Side-chain swaps in a nanobody designed against a Methanoculleus DUF504 protein

The starting design was a 114-residue nanobody (VHH), modelled against a patch of strands and neighbouring helices on a DUF504 domain-containing protein from Methanoculleus. All structures and binding outcomes described here were computed rather than measured.

Target sequence: MRTSHRLLLRLYHDPGYDFSRVEIEYVDRGAPGDRSTVQGDRVLALDAQYLEVDAGTHVASIPYHRVRRILYDGGTVWERGAPPAAGRGKPEGP

Starting design: QVQLQESGGGLVQAGGSLRLSCAASGSISNIKSMGWYRQAPGKQREFVAISSSDHTRPAGSVKGRFTISRDNAKNTVYLQMNSLEPEDTAVYYCNVLYKKQLYWGQGTQVTVSA

Computed backbone of the complex, before any changes:
Amino acid sequence: MRTSHRLLLRLYHDPGYDFSRVEIEYVDRGAPGDRSTVQGDRVLALDAQYLEVDAGTHVASIPYHRVRRILYDGGTVWERGAPPAAGRGKPEGP
Amino acid sequence: QVQLQESGGGLVQAGGSLRLSCAASGSISNIKSMGWYRQAPGKQREFVAISSSDHTRPAGSVKGRFTISRDNAKNTVYLQMNSLEPEDTAVYYCNVLYKKQLYWGQGTQVTVSA
């Protein structure tokens, strides 16, 4: 399981967190800077291989390996390739 | 094709309760998610609650007052709304995610009077 997927599941299921305060930055070919951000309230499902989001005009299936950064209350809590630090998630292997 | 039938809207005094229902029908199995959204006049449609996989979550603004539940045997999602406030006045829509496509209901009016 990807570490981004594991963190999203924790943020989703742990009653100590409010998933409405989550933001997910992901690779989005064709968007400005090839990046897009989605609010947690637009996440429809956390599937095994990807998350399903309401992108406004369509439903987007985003593989977890395309997630670049996860924010909570506007603060980064996970970032792909970032070293472990306070307020950031530590990547864990499969 | 998925058809959605919403019910349970109406007029209620502040502090009151309502229960909304949304039944999905058609040749369907394994609905991924069912959710509730609302739109007040002059505002954008906003998330209220979702039932996805084995989990439910309300929006932070209604947490503790609204509860979503789902009966998978009936492909029906419910929204129990307690402690209603005038600010909850809106058209409430259900949706379902089925086979990577999002289907919307026609909406049901909820009006909360002071």

Residues are numbered sequentially along each chain, not by an antibody scheme. The nanobody gathered around target strand residue L44: I50 of CDR2 lay against it, and S52 hydrogen-bonded to its backbone. From CDR3, L97 covered target L44, E52 and V59, while L102 met target L44 and D54. Binder H55 rested on target Y12 and H13, hydrogen-bonding to the latter. Binder R57 lay along target Y12 and F19, hydrogen-bonded to the backbone of G40 and V43, and formed a salt bridge with D41, which framework residue F47 also touched. In CDR1, K32 contacted target A45 and paired with the charge of D47.

Step 1 combined I50R and S53A in CDR2, and predicted affinity was essentially unchanged. Arginine still lay against target L44, presumably through the nonpolar stem of its side chain, while alanine gave up a faint contact with target L46. Hydrogen bonds appeared from binder S33 to the target L44 backbone and from binder R57 to target S20. The starting sequence remained the working design.

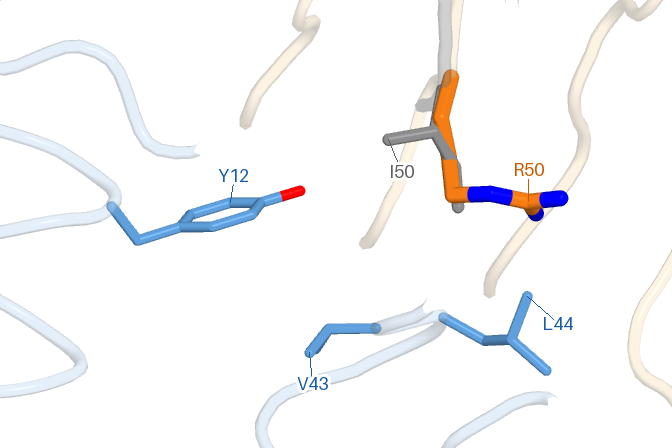
I50R beside target Y12, V43 and L44, with the old side chain gray, the new one orange and target residues blue. Throughout, dashed lines are the polar contacts of just the one model drawn; only those that persist from model to model count as bonds in the text.

Step 2 made the single swap S52N, and the modelled interaction got stronger. Asparagine kept serine's hydrogen bond to the target L44 backbone and added one to Y12, and binder R57 gained a bond to target S20. The longer side chain probably helped by reaching both strand and helix. S52N entered the working design.

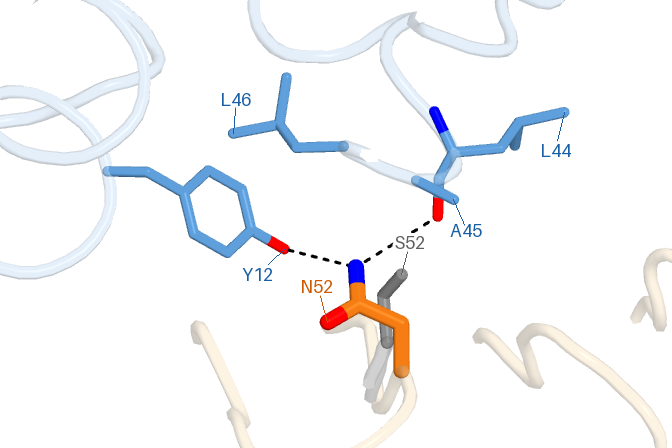
S52N with target Y12, L44, A45 and L46.

Step 3, K32I in CDR1, was predicted to be tolerated, with no clear gain, and was not kept. Lysine had contacted target A45 and formed a salt bridge with D47, whereas isoleucine only grazed A45. The salt bridge therefore seemed to contribute little, as often happens when water competes for the charges.

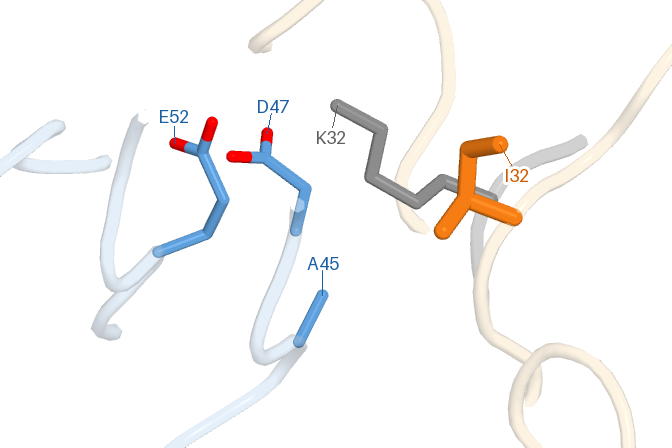
K32I with target A45, D47 and E52.

Step 4 paired N52Q with L97F, and predicted affinity decreased sharply. Glutamine preserved the hydrogen bonds to target Y12 and L44, and phenylalanine met the same target residues as leucine. Elsewhere, binder H55 lost a bond to the target Y12 backbone and binder R57 its bond to S20, while binder R45 paired with target D54 but approached the like charge of target R42. The larger side chains may have shifted the nanobody. Neither was kept.

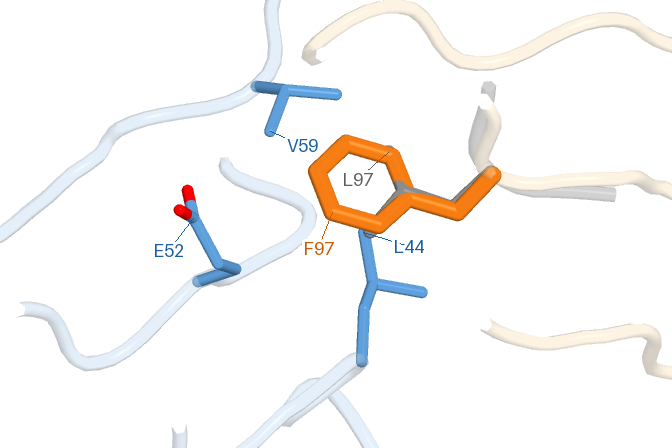
L97F with target L44, E52 and V59.

In step 5, D54T in CDR2 and K100N in CDR3 made the modelled interaction much weaker and were dropped. Lysine had formed a salt bridge with target E52 and a hydrogen bond with S61, but the shorter, neutral asparagine only brushed that strand surface. Threonine lost aspartate's slight contact with target H13. The bonds from binder H55 to the target Y12 backbone and from binder R57 to S20 also disappeared, and the cost could not be assigned to either swap.

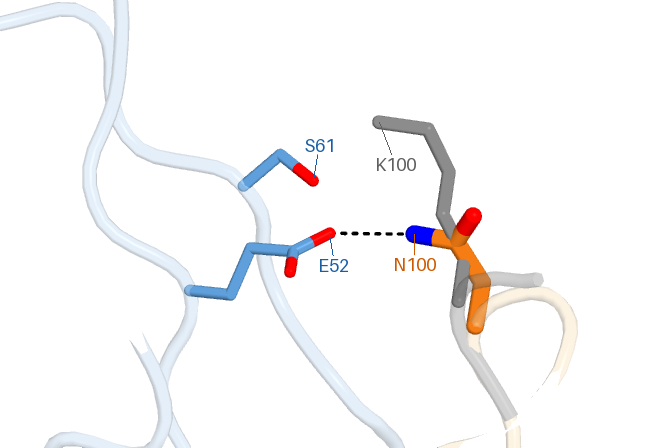
K100N with target E52 and S61.

Step 6, D54N with L102F, was predicted to be highly damaging and was discarded. Binder D54 had only skimmed target H13, whereas L102 had sat against target L44 and D54. The variant could not be placed reliably, so its contacts were unknown. A rigid aromatic ring may have fitted poorly in the leucine's place.

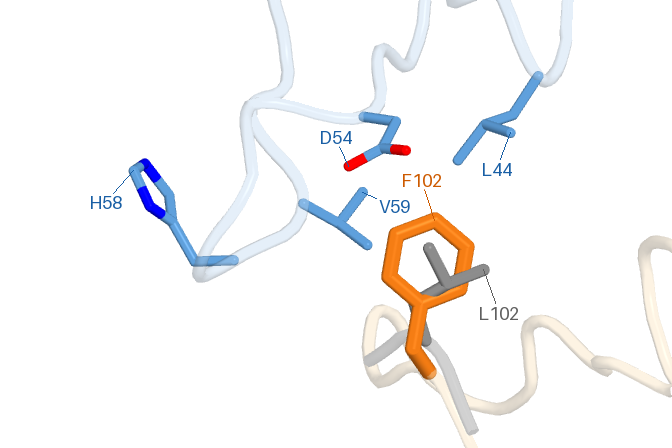
L102F with target L44, D54, H58 and V59.

Step 7 introduced H55Y and L102A, and predicted affinity decreased steeply, leaving the working design unchanged. The swaps replaced a histidine that hydrogen-bonded to target Y12 and H13 and cut back a leucine that covered target L44. Loss of that nonpolar cover was a plausible cause, but no dependable binding arrangement emerged to confirm it.

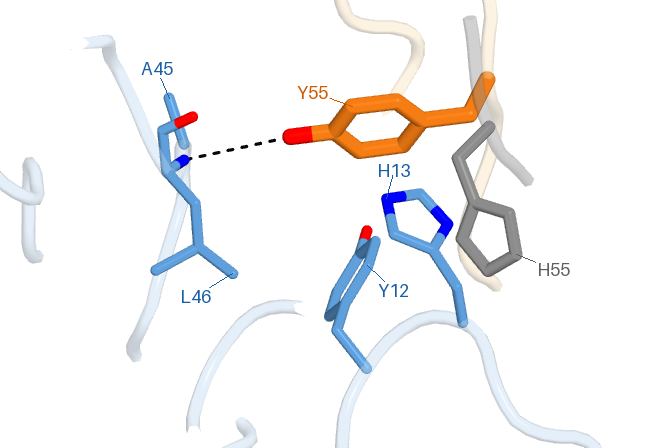
H55Y with target Y12, H13, A45 and L46.

With N52L and L97R in step 8, the modelled interaction became far weaker, and both were set aside. The nanobody's position was uncertain. Leucine could not supply asparagine's side-chain hydrogen bonds, and arginine brought a charge to a site flanked by target L44 and V59. Partly burying that charge could have been costly, even with target E52 nearby.

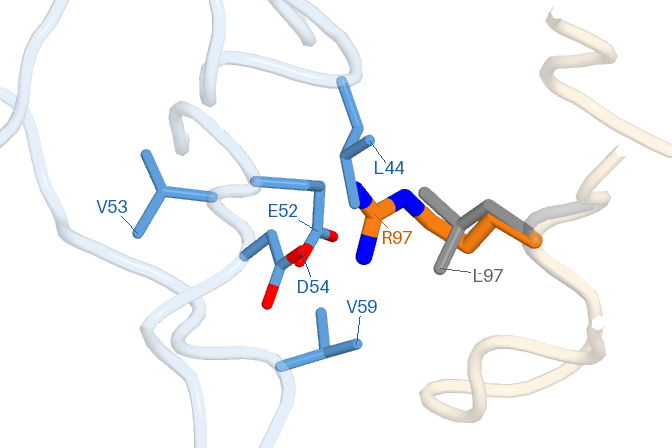
L97R, with the variant laid onto the earlier design's pose, beside target L44, E52, D54 and V59.

Step 9 combined D54L and L102M, which were predicted to be severely damaging and were not retained. One removed a charge near target H13, and the other put a flexible, unbranched chain where leucine had met target L44 and D54. Without a trustworthy model of the complex, contacts could not explain the result.

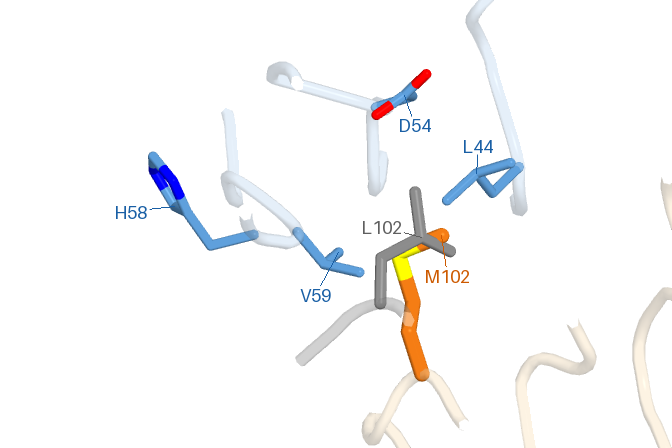
L102M with target L44, D54, H58 and V59.

Step 10 brought in S29T in CDR1 and H55G in CDR2, and predicted affinity increased. Position 29 made no lasting target contact before or after. Glycine gave up all of histidine's contacts with target Y12 and H13, but neighbouring binder D54 now settled against Y12. The small, flexible glycine may have let the loop sit more comfortably, although its effect was not isolated. Both swaps joined the working design.

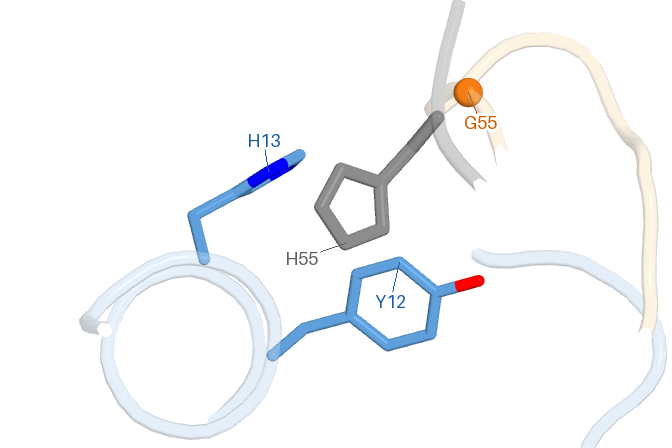
H55G with target Y12 and H13.

Step 11, I50P with S53A, greatly weakened the modelled interaction and was rejected. Binder I50 had rested on target L44, S53 had only grazed target D47, and the variant found no reliable placement. Because S53A had been tolerated as part of step 1, proline was the likelier cause: it lacks a backbone amide hydrogen and could have distorted the strand leading into the CDR2 loop.

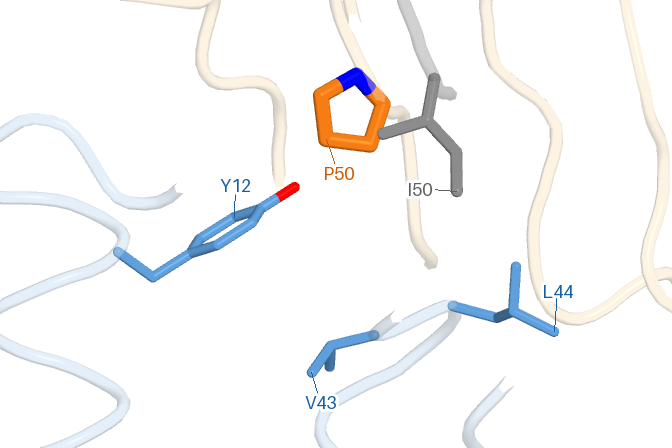
I50P with target Y12, V43 and L44.

In step 12, D54G and R57A produced a large decrease in predicted affinity and were not carried forward. Alanine still touched target Y12 but lost arginine's contact with F19, its hydrogen bonds to S20 and G40, and its salt bridge with D41. New contacts, including a bond from the glycine backbone to target H13 and one from binder K63 to the target P15 backbone, apparently did not compensate.

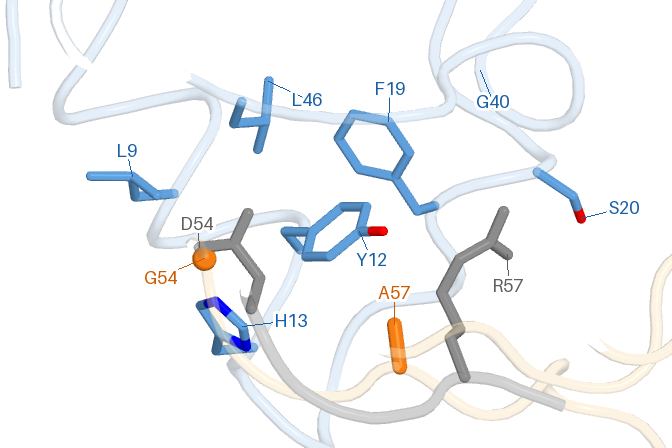
R57A and D54G with target Y12, H13, F19, S20 and G40.

Step 13 paired R57A with L102I and was predicted to be very damaging, so the working design stood. The variant had no well-defined position on the target. It lacked the arginine that reached target F19, S20 and D41, and its side chain beside target L44 branched differently. R57A was shared with step 12, which suggested that the arginine mattered, though L102I may have contributed.

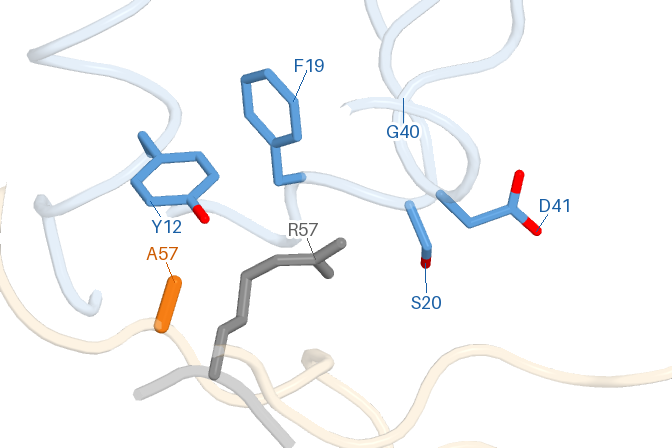
R57A with target Y12, F19, S20, G40 and D41.

Step 14 made the adjacent swaps S53P and D54N, which were predicted to be advantageous and were adopted. Proline had no persistent target contact, where serine had brushed D47. Asparagine stayed against target Y12 and also reached L46, hydrogen-bonding to its backbone. Unlike aspartate, an amide side chain can donate a hydrogen bond, and proline may have steadied the loop. The result also pointed to L102F as the likelier problem in step 6, although CDR2 had since changed.

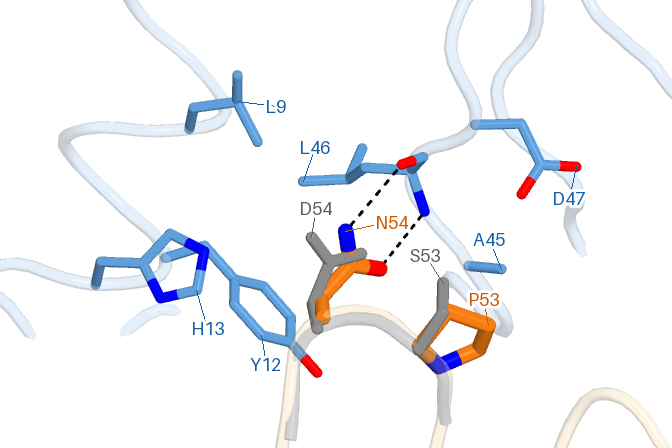
D54N and S53P with target Y12, H13, L46 and D47.

Step 15 introduced N52M and N54V, and the modelled interaction grew stronger. Methionine traded hydrogen bonds for packing across target Y12, V43, L44 and A45. Valine lost the bond to target L46 but nestled against L9, Y12 and L46, with its backbone bonding to H13. Binder S33 now hydrogen-bonded to the target L44 backbone, and the binder G55 backbone to target Y12. This largely nonpolar surface seemed to suit hydrophobic side chains when other groups supplied the hydrogen bonds. Both swaps entered the working design.

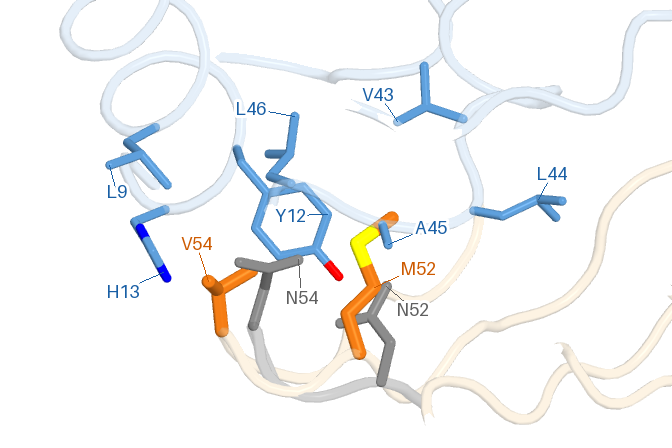
N54V and N52M with target L9, Y12, H13, V43, L44, A45 and L46.

After R57L and K100L in step 16, predicted affinity decreased markedly, and neither was kept. No reliable complex was obtained. Binder K100 had by then only skimmed the target strands, whereas R57 had lain on target Y12 and F19 and bonded to S20 and D41. Leucine's lack of reach and charge at position 57 was therefore the more plausible explanation.

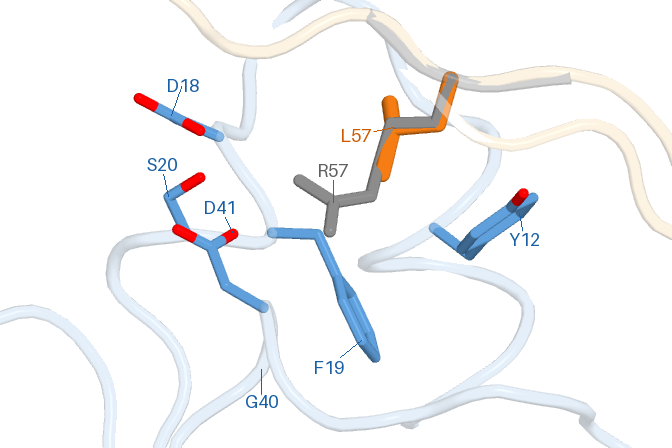
R57L, with the variant laid onto the earlier design's pose, beside target Y12, F19, S20 and D41.

Step 17, I50V with L97I, left the modelled interaction much weaker and was discarded. The shorter valine only grazed target Y12 and L44, where isoleucine had packed against L44. At position 97, isoleucine kept target L44 but lost E52 and V59, and binder K32 came away from target A45. Hydrophobic character alone appeared insufficient here without the matching length and branching.

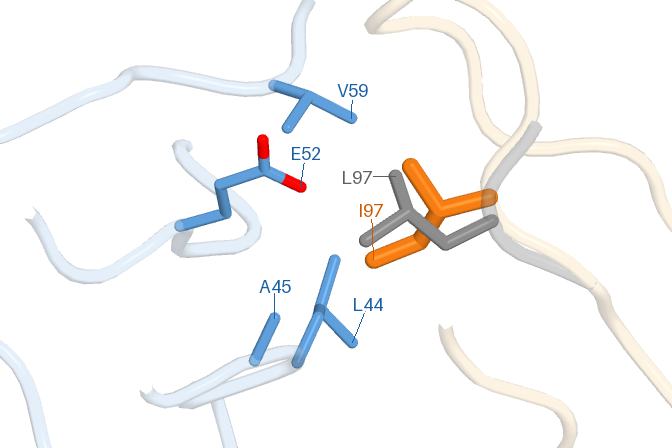
L97I with target L44, A45, E52 and V59.

Step 18 combined I50V with L102R, a pair predicted to be strongly damaging and not adopted. Valine lost target L44 altogether and made only a glancing contact with Y12. Arginine retained leucine's contacts, reached target V59 and formed a salt bridge with target D54. That charge pair apparently could not offset the lost packing at position 50, the cost of placing a charge beside L44, or both.

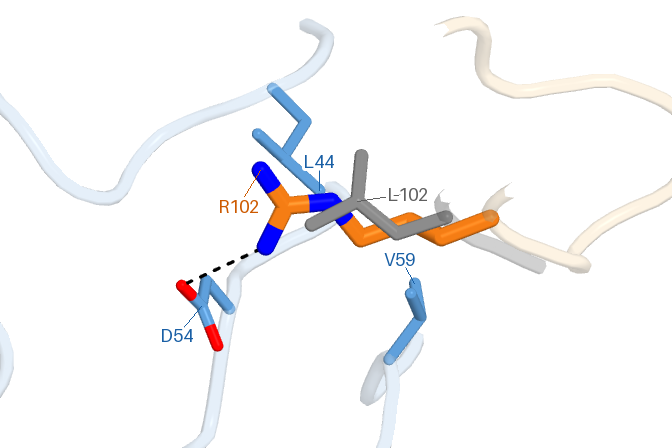
L102R with target L44, D54 and V59.

In step 19, K32M and L102P decreased predicted affinity by a wide margin and were rejected. Methionine touched target E52 but lost lysine's contact with A45 and its salt bridges with D47 and E52. Proline met target V59 instead of L44 and D54, and binder V54 lost target L46. Since removing the lysine had been tolerated in step 3, proline was the more probable cause.

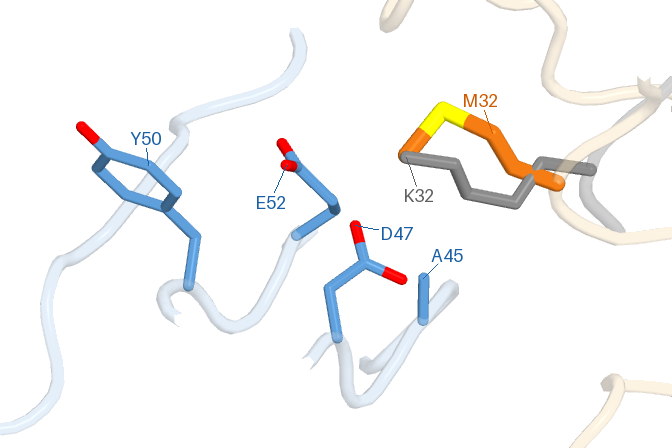
K32M with target A45, D47, Y50 and E52.

The best design overall was the working design from step 15, whose predicted interaction was far stronger than that of the start and whose interface was modelled with confidence. Relative to the starting sequence, it carried S29T, S52M, S53P, D54V and H55G.

Final design: QVQLQESGGGLVQAGGSLRLSCAASGSITNIKSMGWYRQAPGKQREFVAISMPVGTRPAGSVKGRFTISRDNAKNTVYLQMNSLEPEDTAVYYCNVLYKKQLYWGQGTQVTVSA

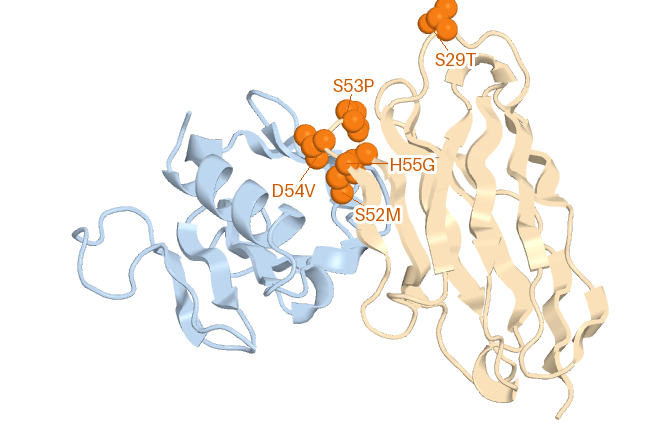
The whole final complex, with the target pale blue, the binder pale orange and side chains that differ from the start as orange spheres.

Taken together, the predictions favored a binder that closely covered target L44 and filled the nonpolar surface between that strand and the helix bearing L9 and Y12. The best combination placed methionine at binder position 52 and valine at 54, in a loop with proline at 53 and glycine at 55, while S33 and the loop backbone provided hydrogen bonds. They also favored arginine at binder position 57, long enough to lie along target Y12 and F19 and charged to pair with D41. Around target L44, they favored leucines at binder positions 97 and 102 and a side chain at 50 with enough reach, either isoleucine or, in one paired swap, arginine. The charge at binder position 32 appeared dispensable.

The predictions disfavored variants with valine or proline at binder position 50, a shorter neutral residue at 57, or any tested replacement of L97 or L102, even a conservative one. Variants that replaced binder K100 also fared poorly. All of these swaps came in pairs, so their individual costs remained inferences. Overall, a close nonpolar fit seemed a better guide to predicted affinity than simply adding hydrogen bonds or salt bridges.